# A nanobody against CutA1

A lone phenylalanine stands out among the lysines and glutamines of this site on CutA1, a divalent ion tolerance protein from candidate-phyla bacteria. All complexes here were modelled, so structures and binding outcomes alike are predictions rather than measurements.

Target: MLIALTTFPNDGRKLKQLIQGLIKSGIAACIQRINYVKSYYMREGKLKTEEEKIVLIKFPKENKDQLTAFLKKNHPYQIPELVFLAPEDVDKVYLERVQSQAKKPAKK

Starting nanobody: QVQLVESGGGVVQAGGSLRLSCAASGSISGYAILAWYRQAPGNVRRLVAAILTIDGATNYEDSVRGRFTISRDNAENTVSLQMNSLKPEDTAIYYCNVFRINPRSDEPYESWGQGTQVTVSS

Numbering is sequential along each chain, not by an antibody scheme. Residues belong to the binder unless marked as the target's. Each round mutated the parent, meaning the best design so far.

Round 1. The binder bearing Ala32→Leu and Asp55→Asn was predicted to engage the target more tightly than the starting design. In CDR1, alanine had made no steady contact, whereas leucine reached target Phe70, plausibly burying hydrophobic surface. CDR3's Ile101 shifted from that ring to target Leu18, and CDR2 position 55 still only grazed target Ala69. Both mutations were kept.

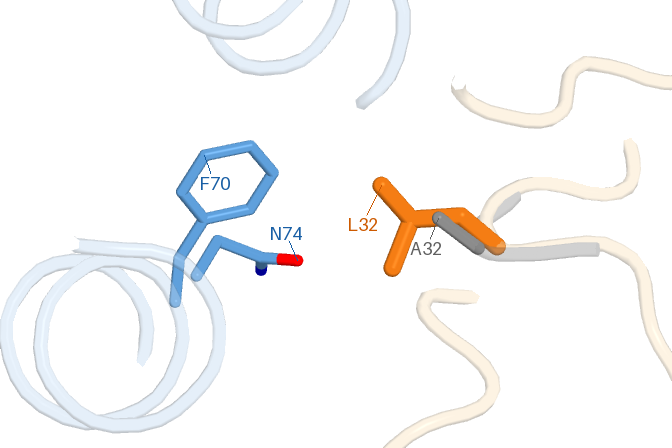
Ala32→Leu beside target Phe70 and Asn74, with the old side chain gray, the new one orange and target residues blue. Throughout, dashed lines are the polar contacts of just the one model drawn; the discussion ignores those that don't recur across predictions.

Round 2. With Leu32→Tyr, Phe99→Glu and Pro103→Tyr in place, predicted binding fell sharply. No reliable complex emerged. CDR3's Phe99 had lain against target Gln20, Gly21 and Lys24, a surface that probably suits a ring more than a carboxylate. The parent stayed.

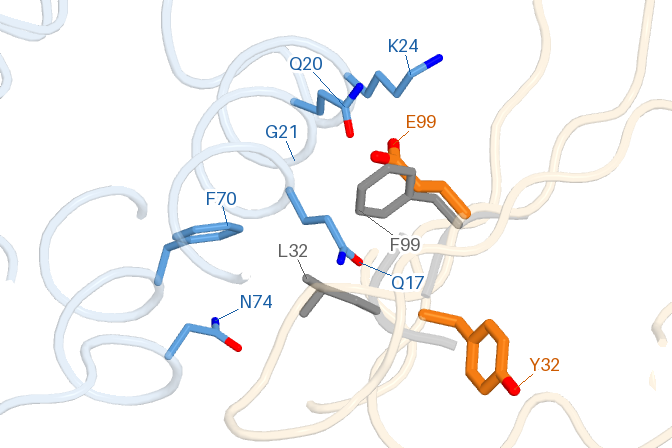
Phe99→Glu and Leu32→Tyr laid onto the parent's pose, near target Gly21, Lys24 and Phe70.

Round 3. Ala50→Val and Phe99→Leu came next, and computed affinity dropped far below the parent's, with no dependable pose. Valine may have crowded target Ser25, where CDR2's Ala50 had rested, or leucine may have covered target Gly21 less well than a flat ring. Neither was kept.

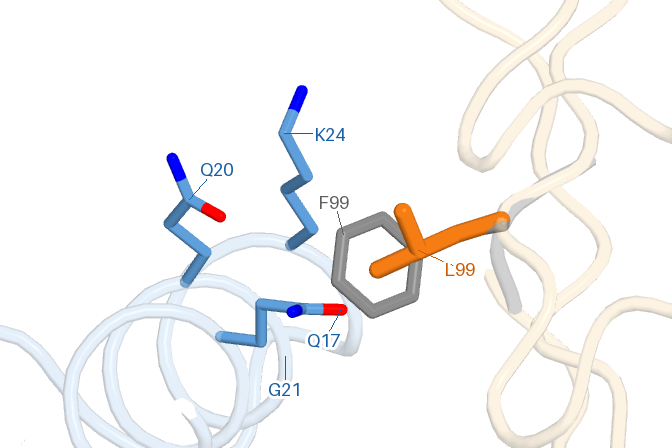
Phe99→Leu laid onto the parent's pose, near target Gln20, Gly21 and Lys24.

Round 4. Leu32→Ile, Phe99→Tyr and Glu110→Asp together disfavored complex formation in the model. Ile32 still met target Phe70, and CDR3's Asp110 retained the salt bridge to target Lys24. Tyr99 added hydrogen bonds to target Gln20 and the Gln17 backbone, while Ile33 and Ile54 lost some packing. The contacts gave no clear cause, and the parent stayed.

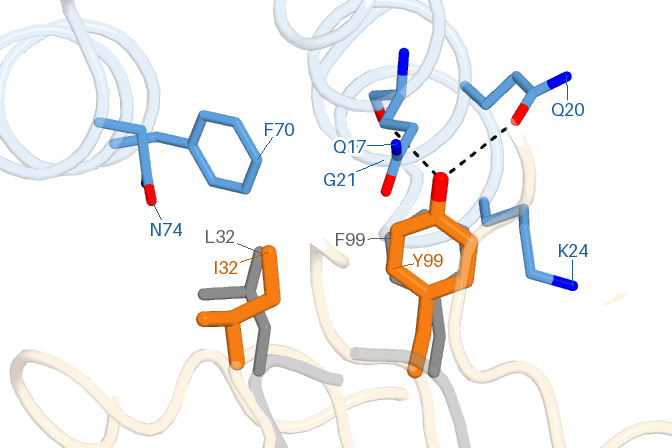
Phe99→Tyr and Leu32→Ile with target Gln17, Gln20, Lys24 and Phe70.

Round 5. Asn102→Tyr with Ser105→Glu amounted to a large downgrade in predicted binding and yielded no credible complex. Both CDR3 residues had hydrogen-bonded to target Gln17 through their backbones, so larger side chains may have distorted the loop. Both were discarded.

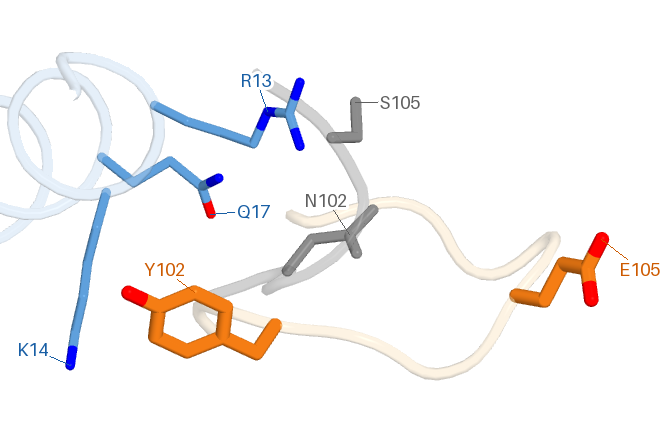
Asn102→Tyr and Ser105→Glu laid onto the parent's pose, near target Arg13, Lys14 and Gln17.

Round 6. For the binder carrying Ile33→Val and Tyr109→Asp, modelled association was favored over the parent. CDR1's Ile33 had touched target Gly21, Lys24 and Ser25. Valine kept only Ser25, perhaps making room for framework Tyr37's new hydrogen bond to target Lys24. CDR3 position 109 had no steady contact either way. This became the parent.

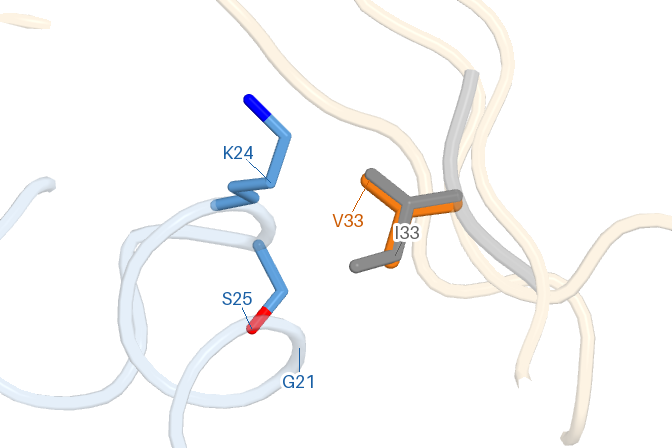
Ile33→Val beside target Gly21, Lys24 and Ser25.

Round 7. The binder bearing Ile101→Phe, Glu107→Pro and Pro108→Ser was predicted to engage far less tightly, and its placement was uncertain. These CDR3 mutations enlarged a side chain fitted against target Gln17, Leu18 and Asn74, removed Glu107's salt bridge to target Lys16, and moved a rigid proline. Any could have been responsible, and none was kept.

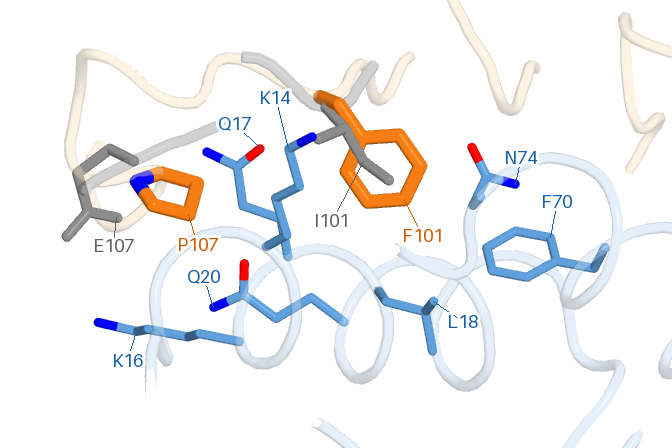
Ile101→Phe and Glu107→Pro near target Lys16, Gln17, Leu18 and Asn74.

Round 8. With Pro108→Ala and Asp109→Tyr, predicted binding stayed about level. Alanine kept proline's contact with target Gln17 but not Gln20, and the restored tyrosine found no partner. This hinted that Val33 had mattered more than Asp109 in round 6. The parent stayed.

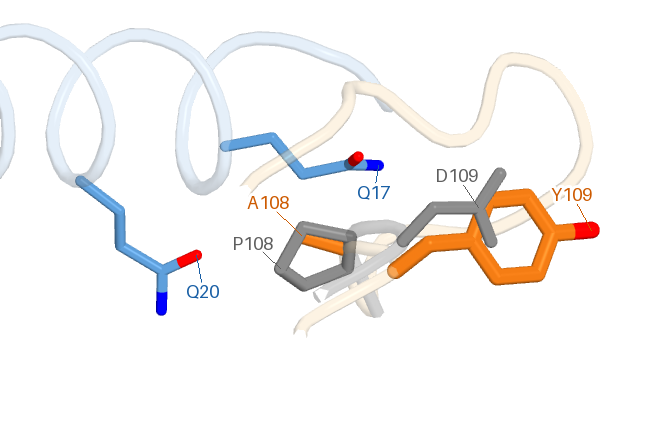
Pro108→Ala and Asp109→Tyr with target Gln17 and Gln20.

Round 9. Leu32→Ala and Thr58→Tyr lowered computed affinity relative to the parent. Alanine gave up the packing on target Phe70, while CDR2 position 58 still only skimmed the target's C-terminal tail. Tyr37 also lost its hydrogen bond to target Lys24. The result fitted a useful role for Leu32 without isolating it, and both mutations were dropped.

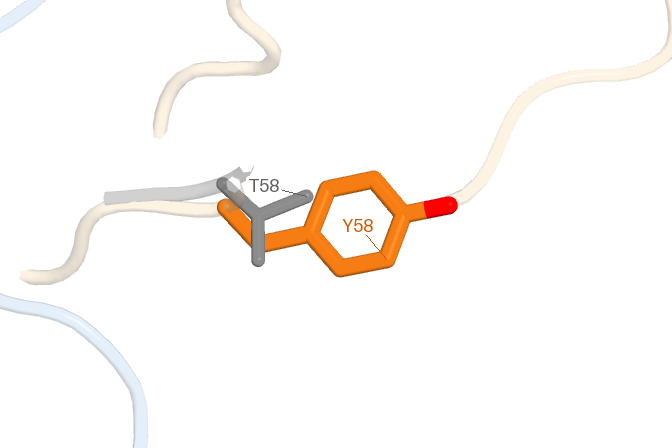
Thr58→Tyr, with no target residue close enough to be drawn.

Round 10. Leu52→Phe, Asn102→Ser and Pro103→Met were predicted to disfavor complex formation strongly, leaving no trustworthy pose. CDR2's Leu52 had packed against target Phe70, where a ring may have been too bulky. The other mutations could have reshaped CDR3 beside target Gln17. The parent stayed.

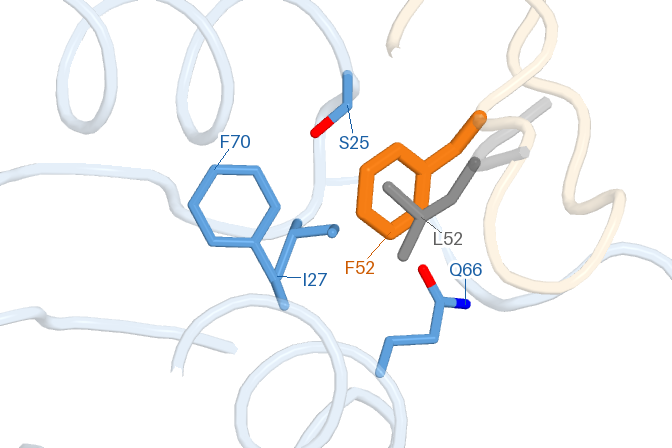
Leu52→Phe near target Ser25, Ile27, Gln66 and Phe70.

Round 11. Asn97→Arg, Pro108→Leu and Glu110→Thr made a steep downgrade in predicted binding, with no settled complex. Threonine could not replace Glu110's salt bridge to target Lys24, and arginine at the base of CDR3 probably brought positive charge near that same lysine. All were discarded.

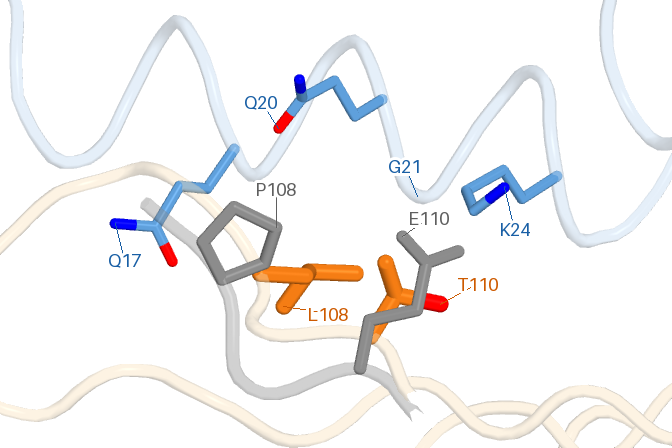
Pro108→Leu and Glu110→Thr laid onto the parent's pose, near target Gln17, Gln20 and Lys24.

Round 12. For the binder carrying Ile54→Asp, Thr58→Ser and Pro108→Gly, computed association was favored over the parent. CDR2's Ile54 had leaned on target Ala69 and Lys73. Aspartate stayed against the lysine and added a salt bridge, a plausible source of the gain. Ser58 and Gly108 made only glancing contact, while Glu107 gained a hydrogen bond to target Gln20. All were carried forward.

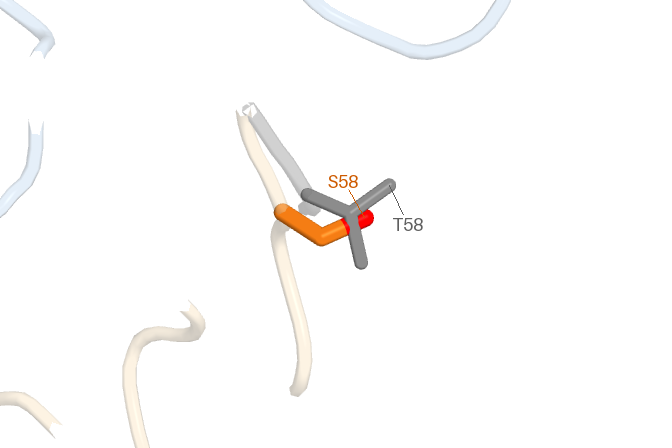
Thr58→Ser, with no target residue near enough to appear.

Round 13. The binder bearing Asn59→Leu, Asn97→Ile and Glu110→Asp was predicted to engage less tightly than the parent. CDR2's Asn59 had hydrogen-bonded to target Gln66 and the Ser25 backbone. Leucine packed more widely, reaching target Ile27 and Pro105, but could make neither bond, which probably outweighed the packing. Ile97 had no steady contact, and Asp110 kept the salt bridge. The parent stayed.

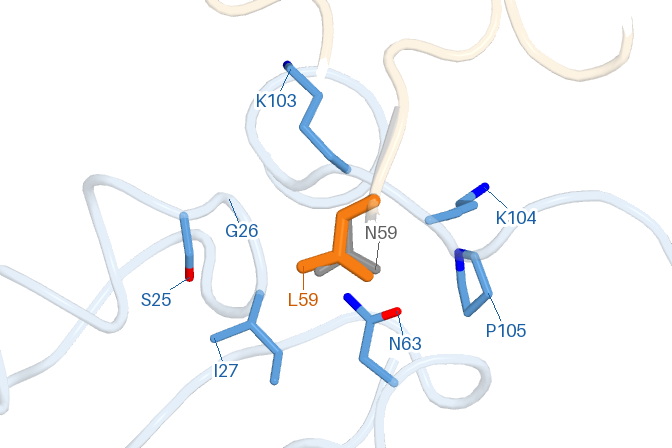
Asn59→Leu among target Ser25, Ile27, Lys103, Lys104 and Pro105.

Round 14. With Gly30→Asn, Gly108→Pro and Glu110→Asp, modelled binding was essentially unchanged. CDR1 position 30 remained out of contact, proline again packed on target Gln17 and Gln20, and aspartate still paired with target Lys24. This suggested that either acid could serve at 110, and that Gly108 had contributed little in round 12. None was kept.

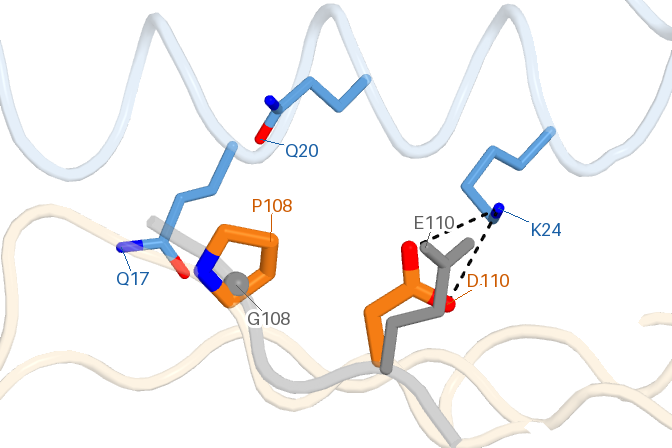
Gly108→Pro and Glu110→Asp with target Gln17, Gln20 and Lys24.

Round 15. Ala50→His, Phe99→Asn and Ser105→Tyr sent computed affinity far below the parent's, and no convincing pose was found. As in round 3, added bulk beside target Ser25 coincided with losing the ring over target Gly21, so the effects could not be separated from each other or from Tyr105. The parent stayed.

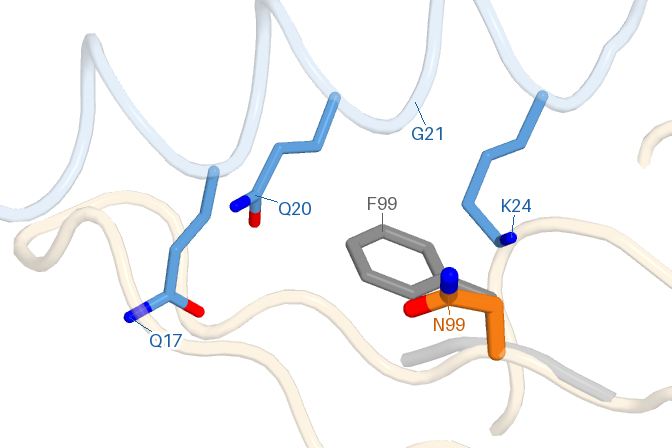
Phe99→Asn laid onto the parent's pose, near target Gln20, Gly21 and Lys24.

Round 16. Arg100→Leu with Pro103→Gly was predicted to disfavor complex formation. In CDR3, position 100 still only brushed target Gln17. Gly103 gained a backbone hydrogen bond to that glutamine, but Asp106 lost its salt bridge to target Arg13. Replacing proline may also have loosened the loop. Both were dropped.

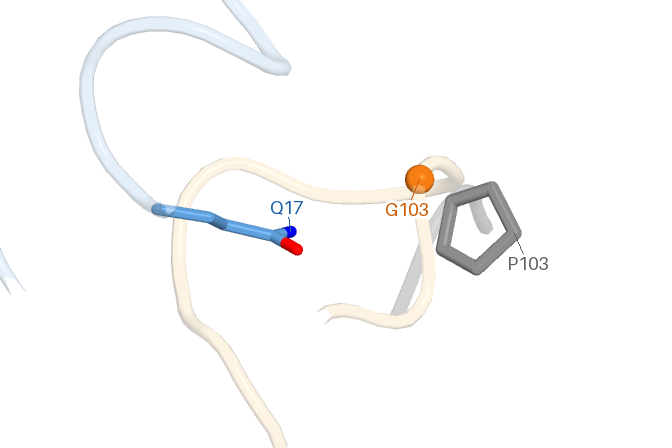
Pro103→Gly beside target Gln17.

Round 17. Asn59→Asp with Ser105→Ala was a large downgrade in predicted binding. Ala105 preserved the backbone hydrogen bond to target Gln17. Asp59 still bonded to target Gln66 but lost the Ser25 backbone, and Leu52 slipped off that serine. As with leucine in round 13, the missing amide donor was a likely cause. The parent stayed.

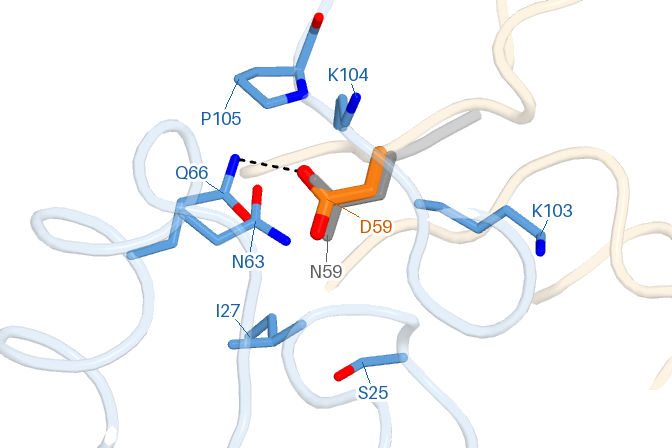
Asn59→Asp among target Ser25, Gln66, Lys103 and Lys104.

The best design came from round 12 and was predicted to bind far better than the start. It carried Ala32→Leu, Ile33→Val, Ile54→Asp, Asp55→Asn, Thr58→Ser, Pro108→Gly and Tyr109→Asp.

Final nanobody: QVQLVESGGGVVQAGGSLRLSCAASGSISGYLVLAWYRQAPGNVRRLVAAILTDNGASNYEDSVRGRFTISRDNAENTVSLQMNSLKPEDTAIYYCNVFRINPRSDEGDESWGQGTQVTVSS

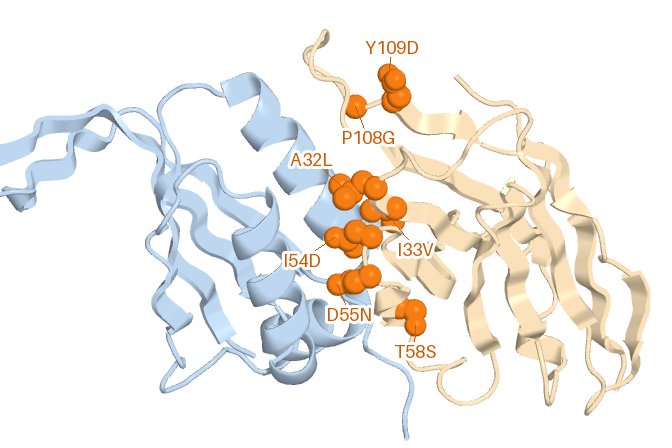
The final complex, with the target pale blue, the binder pale orange and side chains that differ from the start as orange spheres.

Since mutations always came in groups, preferences at single positions are inferences. The predictions favored leucines at 32 and 52 against target Phe70, compact Val33 and Ala50 beside target Ser25, and Phe99 over target Gly21. Asn59 appeared to need its amide, while framework Tyr60, Asp62 and Arg65 held the target's tail. Around the rim, Asp54, Asp106, Glu107 and Glu110 paired with target Lys73, Arg13, Lys16 and Lys24, respectively.

Positions 108 and 109 tolerated some variety. The predictions argued against extra bulk at 50, 52 or 101, losing the ring at 99 or the acid at 110, replacing Asn59, and disturbing the CDR3 backbone around target Gln17.